We start with a nanobody modelled against a mostly helical face of chorismate mutase from Chloroflexota.

The target sequence: MSKVRGIRGATTVHKNTKDEVIKATQEMLSDIVDKNKLKIDDIAAAIFTTTEDVDSEFPAYAARMMGWEYVALLDNTQMKVPNSLKLCIRVLLLVNTDIPANQIENVYLHQAVNLRKKR

The starting nanobody: QVQLVESGGGLVQAGDSLRLSCAASGRTENVFLMGWFRQAPGKERERVASIFIKVGITDYADSVKGRFTISRDNAKRTLYLQMNTLKPEDTAVYYCAAKDSSARYYWGQGTQVTVSS

Structure prediction before any mutation:
């Protein structure tokens, strides 16, 4: 029986433009789907955040335009923390899957690679 | 499944123009990204141009900016690559590619472009 799992993603844009937000979001979502072999129908929700310097387009719009028509989508502002990563788009996916928690593949692209846990 | 068929390749002289076509068929409703890639002998396949289908955003490799134009015919489900001011270094097999929402890539069989000096 499948379980609910969270899958994290993060990426950055070079410039705060509509085109850059859409491209970066679709790249990140496509990579999450590929690495975890997801079916879109099994994605219950996508919760996005952007840092305050990314406000030219909704990441949820990018998801809808790549065919995520029935996935629940929510856009939020990322909590401010001094000296944190700028120009950043993050997502939390809630998915139904048989993948064990320790085999979930989170995705960190471009300048967001520094958000991986240190081990 | 998505099927892609390229056409329009050939032998041309440096400075000439050429237009490649890619006819897409099959289950194309979930394709969100299409593009052109090329592979010269002894080199890795490289991205030339891409288009995000529903939003119409285009992107180009630096080596072809200003010379190549990617476009799409909405009625025909056909992708084009207009190649102007061709150079011998543009000689390659050109592949049409599509990516769907499941992150699967689909590739055409390629069309040869040869640019003589």
């Amino acid at each position: 029986m499948s379980k609910v799992r969270g899958i994290r993603g993060a990426t950055t844009v070079h410039k705060n433009t509509k085109d850059e937000v859409i491209k970066a979001t679709q790249e990140m979502l496509s990579d999450i789907v590929d690495k975890n072999k997801l079916k879109i129908d099994d994605i219950a929700a996508a919760i996005f955040t952007t840092t305050e310097d990314v406000d030219s387009e909704f990441p949820a719009y990018a998801a809808r335009m790549m065919g995520w028509e029935y996935v629940a989508l929510l856009d939020n502002t990322q909590m401010k923390v001094p000296n944190s990563l700028k120009l950043c788009i993050r997502v939390l996916l809630l998915v139904n899957t048989d993948i064990p928690a320790n085999q979930i593949e989170n995705v960190y692209l471009h300048q967001a690679v520094n958000l991986r846990k240190k081990r | 499944q998505v099927q892609l068929v390229e056409s329009g390749g050939g032998l041309v002289q440096a400075g000439d123009s050429l237009r490649l076509s890619c006819a897409a068929s099959g289950r194309t409703e979930n394709v969100f990204l299409m593009g052109w890639f090329r592979q010269a002998p002894g080199k890795e396949r490289e991205r030339v141009a891409s288009i995000f289908i529903k939003v119409g955003i285009t992107d180009y490799a630096d080596s072809v900016k200003g010379r190549f134009t990617i476009s799409r015919d909405n009625a025909k489900r056909t992708l084009y690559l207009q190649m102007n001011t061709l150079k011998p270094e543009d000689t390659a097999v050109y592949y049409c590619a599509a990516k769907d929402s499941s992150a699967r890539y689909y590739w055409g069989q390629g069309t040869q472009v040869t640019v003589s000096s």

Numbering runs sequentially along each chain, with no antibody scheme. The binder's CDR2 lays F52, K54, V55 and I57 across target residues D19, I22, K23, Q26, Y61 and M65. In CDR1, F32 rests on target Q26, S30 and M66. In CDR3, K99 hydrogen-bonds to target S30, and A103 meets target D34.

All structures and outcomes here are computed predictions, untested at the bench. Each variant is made from, and compared with, the best design so far, which we'll call the parent sequence.

First comes I57N, replacing a CDR2 isoleucine that lies against target D19, I22 and K23. This variant behaves as a severely compromised binder in the prediction. No reliable pose emerges, perhaps because polar asparagine cannot replace that nonpolar surface.

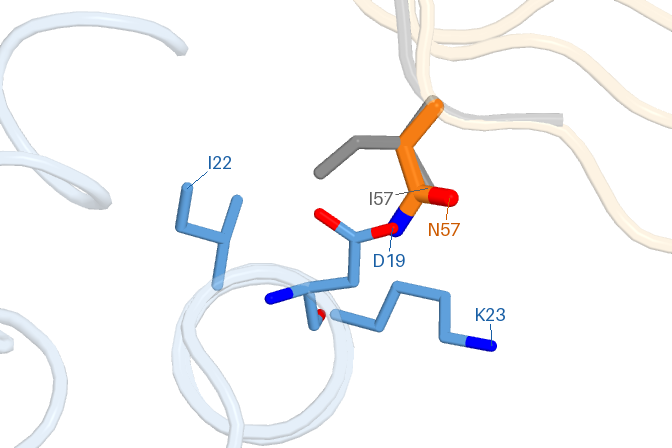
I57N overlaid on the parent's pose, with the old side chain gray, the new one orange, and target D19, I22 and K23 blue. Only one of the repeated predictions is pictured each time, with dashes for its possible hydrogen bonds; a bond that most other predictions lack is treated as absent in the text.

K54F puts a ring where a CDR2 lysine touches target M65. The computed call: far worse. Again the binder cannot be placed with confidence. Phenylalanine usually suits methionine, so the local chemistry offers no explanation.

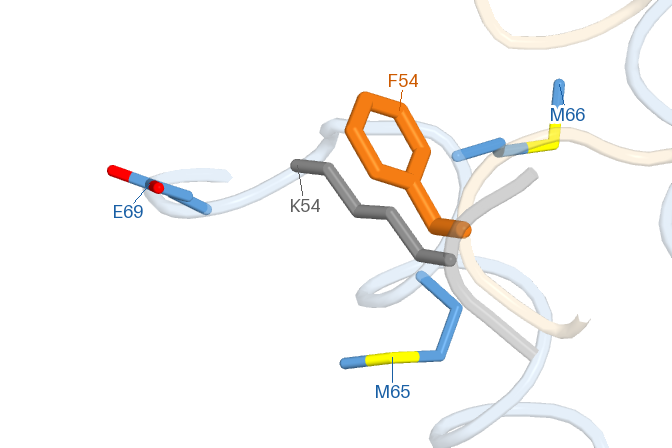
K54F with target M65, M66 and E69.

In CDR3, S101G removes a side chain that only grazes target V33, I40 and M66. Honestly, this one looks like a predicted improvement, and it becomes the parent sequence. The glycine backbone hydrogen-bonds to target W68, plausibly because the loop can now bend or approach more freely. Contacts shift elsewhere too: binder N30 gains target M66, F52 trades target Q26 for E27, V55 trades target M65 for D19, and I57 leaves target I22.

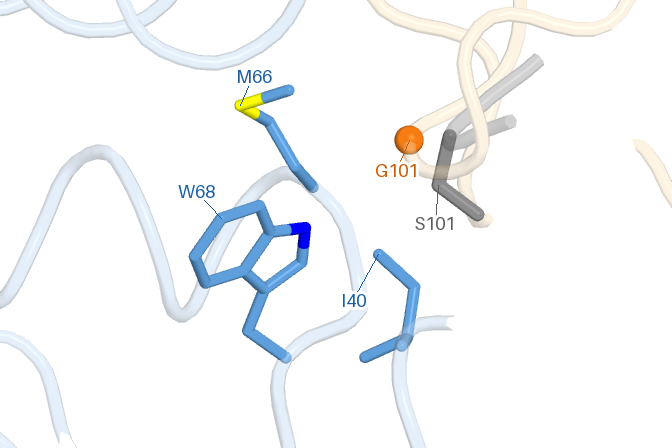
S101G with target I40, M66 and W68.

F52W/G101Y enlarges both the CDR2 ring on target K23 and E27 and the glycine bonded to target W68. The pair seems to diminish predicted affinity. W52 keeps only K23, while Y101 leans on target M66 and G67 without the W68 bond. Losing that bond may be the cost, though this variant cannot separate the swaps.

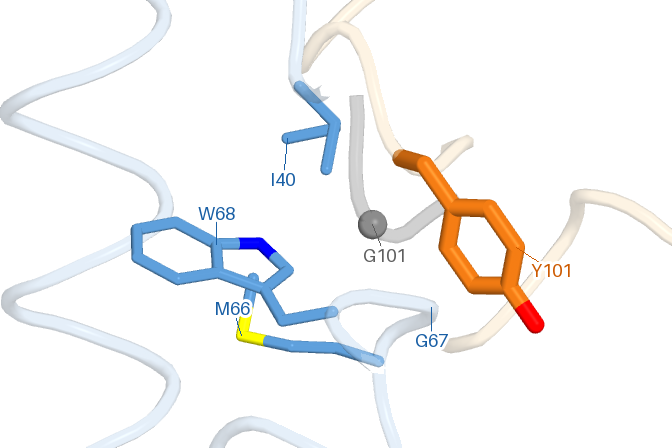
G101Y with target I40, M66, G67 and W68.

F52Q exchanges that same ring, over target K23 and E27, for an amide. For modelled binding, it is very harmful. Q52 hydrogen-bonds to target Q26, but the ring's contacts go, and binder F32 loses target S30. One polar bond apparently cannot replace broad packing.

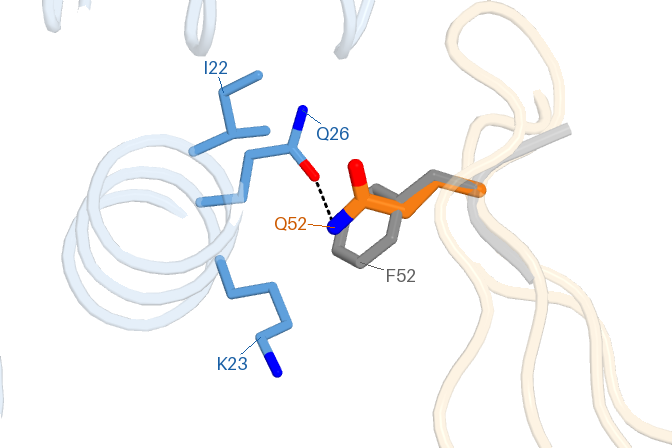
F52Q with target I22, K23 and Q26, the parent overlaid on the new pose.

Now K54F is made with G101 in place, the lysine still touching target M65. The variant behaves as an improved binder in the prediction and becomes the parent sequence. F54 also contacts M65, and a ring probably suits that sulfur-bearing side chain better. Only S101G separates this from the earlier attempt, so the same swap can go either way, perhaps depending on how the binder is seated.

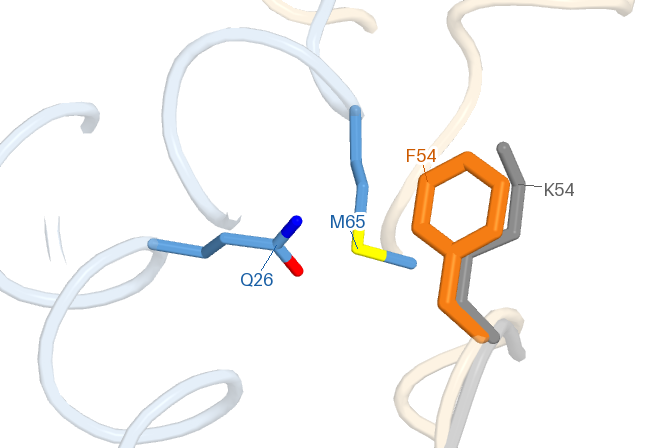
K54F with target Q26 and M65.

N30S shortens a CDR1 residue lying against target M66 and G67. The computed call: no real difference, so we keep asparagine. The serine only skims target M65, M66 and G67, suggesting that the old contacts contribute little.

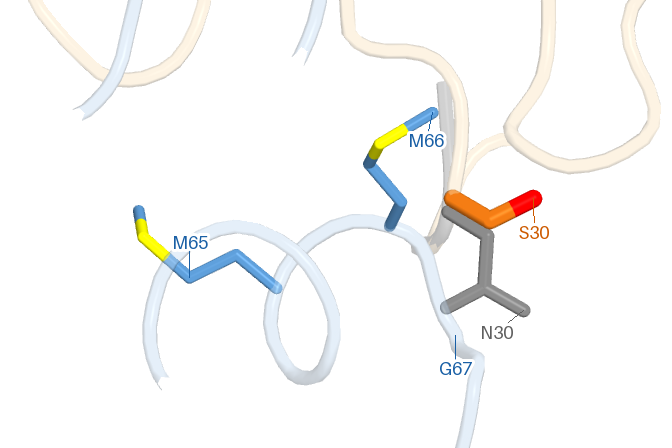
N30S with target M65, M66 and G67.

Next door, E29S removes a charge from a residue that hardly reaches target M65. Honestly, the prediction looks like a wash, and E29 stays. Serine is just as marginal, as you might expect at the interface's rim.

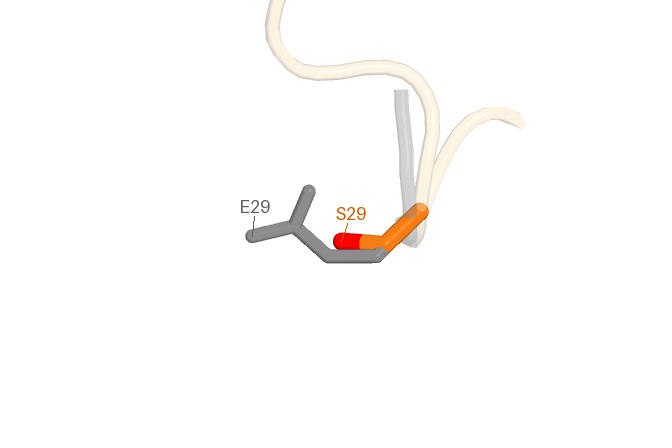
E29S, with no target residue near enough to draw.

V55I adds one carbon to a CDR2 valine seated on target D19 and I22. It seems to diminish predicted affinity. Isoleucine keeps both partners and adds target K23, but binder I57 loses a contact with target E20. The extra bulk may nudge its neighbour out of place.

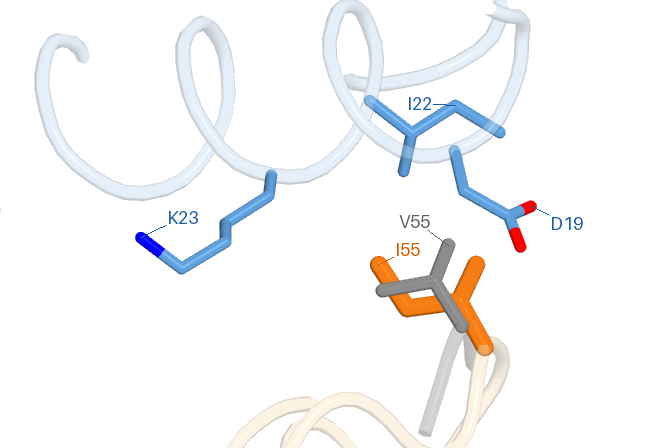
V55I with target D19, I22 and K23.

F52S puts a small hydroxyl side chain where the ring covers target K23 and E27. For modelled binding, the swap is harmful. Serine scarcely reaches K23, and binder I57 again loses target E20. The ring's likely job is to cover the carbon stems of those long, charged side chains.

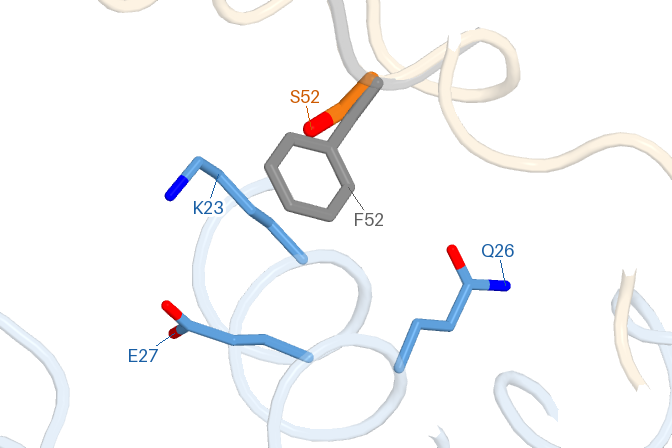
F52S with target K23, Q26 and E27.

I57Y/G101M changes the isoleucine on target D19, E20 and K23 along with the glycine bonded to target W68. This variant is predicted to behave as a badly compromised binder. It has no dependable pose to inspect; either larger side chain could be crowding the interface.

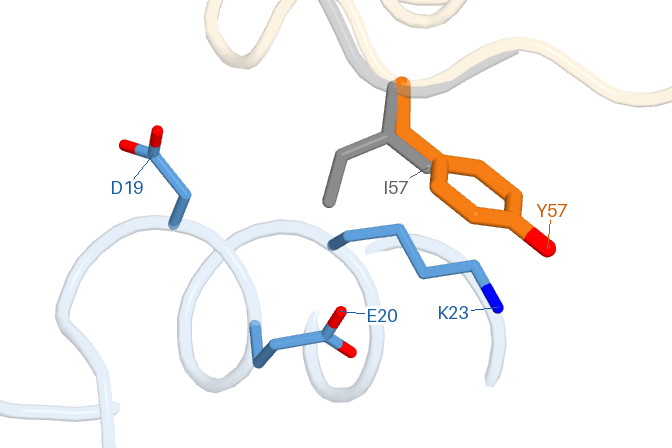
I57Y overlaid on the parent's pose, with target D19, E20 and K23.

F32R/F54T replaces two rings, the first on target Q26, S30 and M66, the second on target M65. The computed call: far worse. The binder's placement becomes uncertain. Charged and polar groups probably suit these methionines poorly, but we cannot divide the blame.

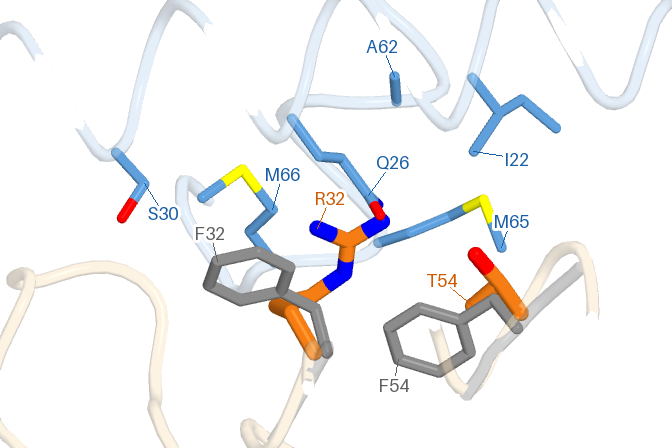
F32R/F54T overlaid on the parent's pose, with target I22, Q26, S30, A62, M65 and M66.

G101Q changes only the glycine whose backbone bonds to target W68. Honestly, it looks like a big step backward in the prediction. Glutamine touches target I40 and G67 and hydrogen-bonds to the backbone of target M66, yet the W68 bond disappears and the contact shifts seen with S101G reverse. A side chain here apparently prevents the seating that glycine allows.

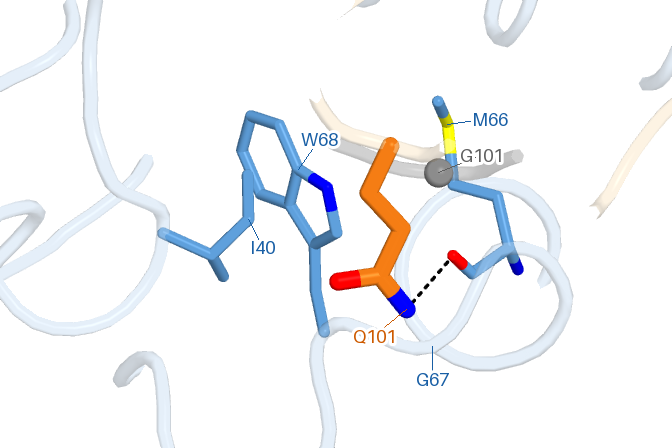
G101Q with target I40, M66, G67 and W68.

F54L trades the ring on target M65 for a branched hydrocarbon. It seems to leave predicted affinity intact, and F54 stays. Leucine reaches target I22 and Y61 as well as M65, while binder F52 loses target E27. Nonpolar bulk may matter more here than aromaticity.

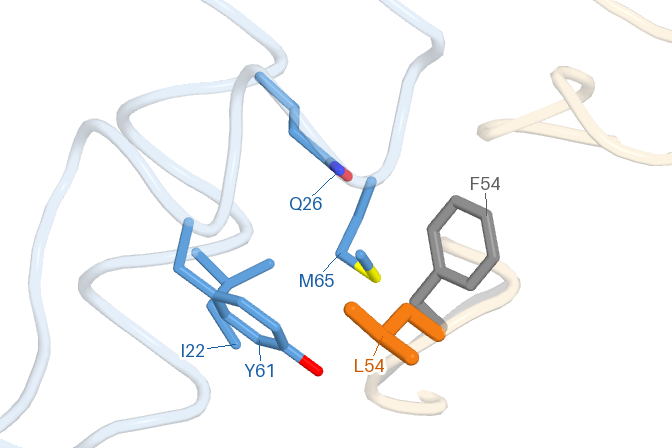
F54L with target I22, Q26, Y61 and M65.

In CDR3, A103V/Y105Q alters an alanine now against target V33 and D34 and a tyrosine with no lasting target contact. For modelled binding, the pair is beneficial, and it becomes the parent sequence. V103 settles on target S30 and V33, Q105 remains unengaged, and binder K99 gains a salt bridge to target D34. Snugger packing and that charge pairing could explain the gain, but neither swap is tested alone.

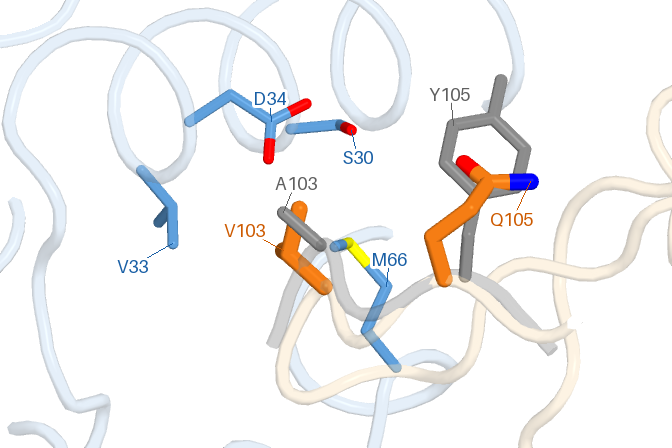
A103V/Y105Q with target S30, V33, D34 and M66.

V103L lengthens that valine on target S30 and V33. The variant behaves as a much poorer binder in the prediction. Leucine keeps both contacts and adds target D34, so the contacts alone don't explain the drop. Its shape may simply fit badly against the helix.

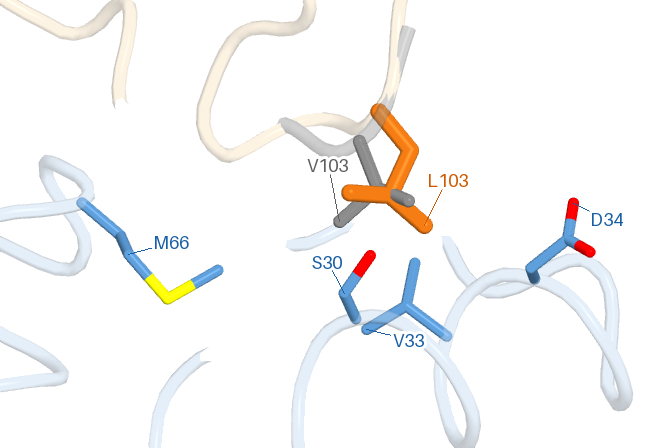
V103L with target S30, V33, D34 and M66.

F52W now comes alone, replacing a ring that currently spans target K23, Q26 and E27. The computed call: about the same, so F52 stays. Tryptophan covers the same residues, suggesting that either ring serves and pointing to G101Y as the likelier trouble in the earlier pair.

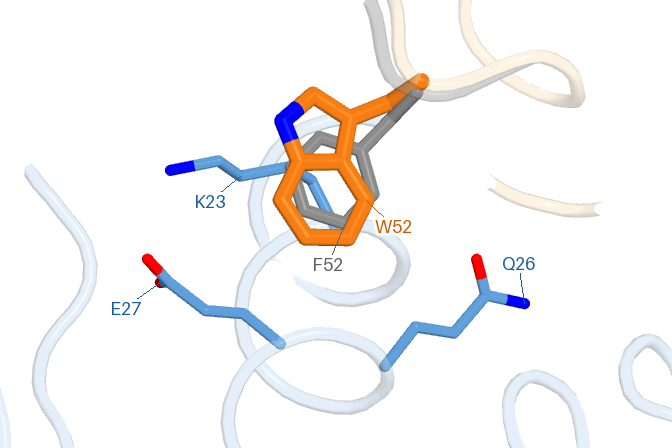
F52W with target K23, Q26 and E27.

V55A/I57E trims the valine on target D19 and I22 and puts an acid where isoleucine meets target D19, E20 and K23. Honestly, this looks like a predicted step backward. A55 keeps its partners and adds K23. E57 also touches K23, but sits near the negative charge of E20. Repulsion is a plausible cause, although the alanine may contribute.

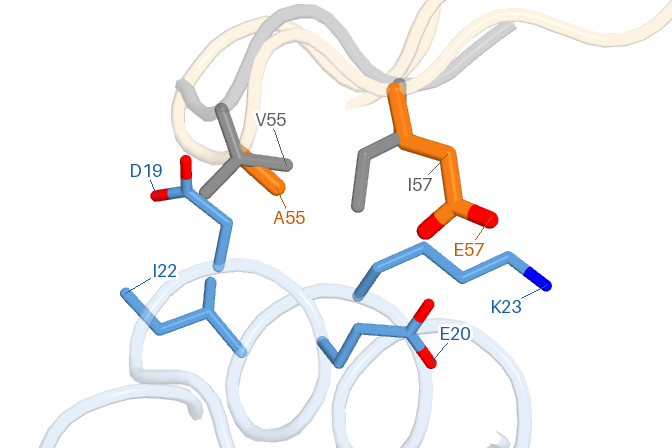
V55A/I57E with target D19, E20, I22 and K23.

F54M/I57H changes the ring on target M65 and the isoleucine on target D19, E20 and K23. The pair seems to diminish predicted affinity sharply. M54 holds on to M65, whereas H57 retains only K23. That makes histidine the likelier culprit, without isolating it.

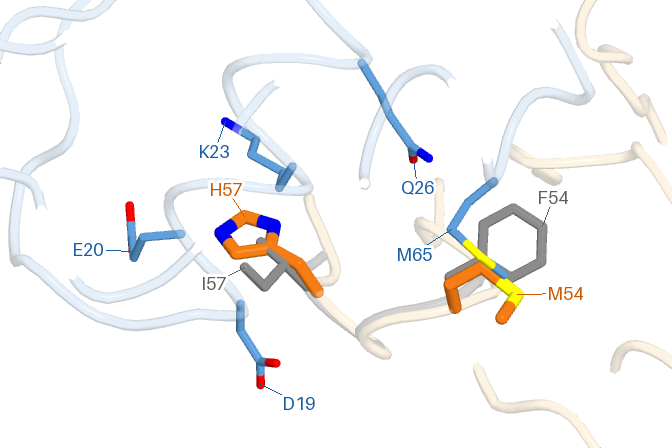
F54M/I57H with target D19, E20, K23, Q26 and M65.

The best design overall therefore carries K54F/S101G/A103V/Y105Q. Its interface is modelled with confidence, and it is predicted to bind far better than the starting nanobody.

Its sequence: QVQLVESGGGLVQAGDSLRLSCAASGRTENVFLMGWFRQAPGKERERVASIFIFVGITDYADSVKGRFTISRDNAKRTLYLQMNTLKPEDTAVYYCAAKDGSVRQYWGQGTQVTVSS

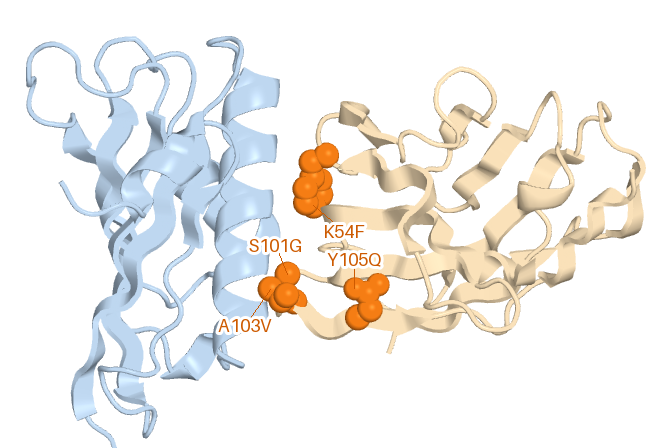
The final complex, with the target pale blue, the binder pale orange, and the side chains that differ from the start as orange spheres.

So what does this target want? The predictions favor nonpolar side chains laid along its helices, even over charged residues. That means an aromatic ring at binder position 52 across target K23, Q26 and E27, valine at 55 on target D19 and I22, and isoleucine at 57 on target D19, E20 and K23. Target M65 suits phenylalanine or leucine at 54 once G101 is present. Binder F32 covers target Q26, S30 and M66, though its contribution is never isolated.

In CDR3, they favor a compact fit: glycine at 101 for the backbone bond to target W68, valine at 103 on target S30 and V33 (seen only alongside Q105), and K99 paired with target D34. Binder positions 29 and 30 appear more forgiving.

They argue against side chains at 101, small or flexible polar residues at 52, polar or acidic ones at 57, and extra length beyond valine at 55 or 103. Added contacts alone do not reliably improve predicted binding, so judge each swap in the sequence that will carry it.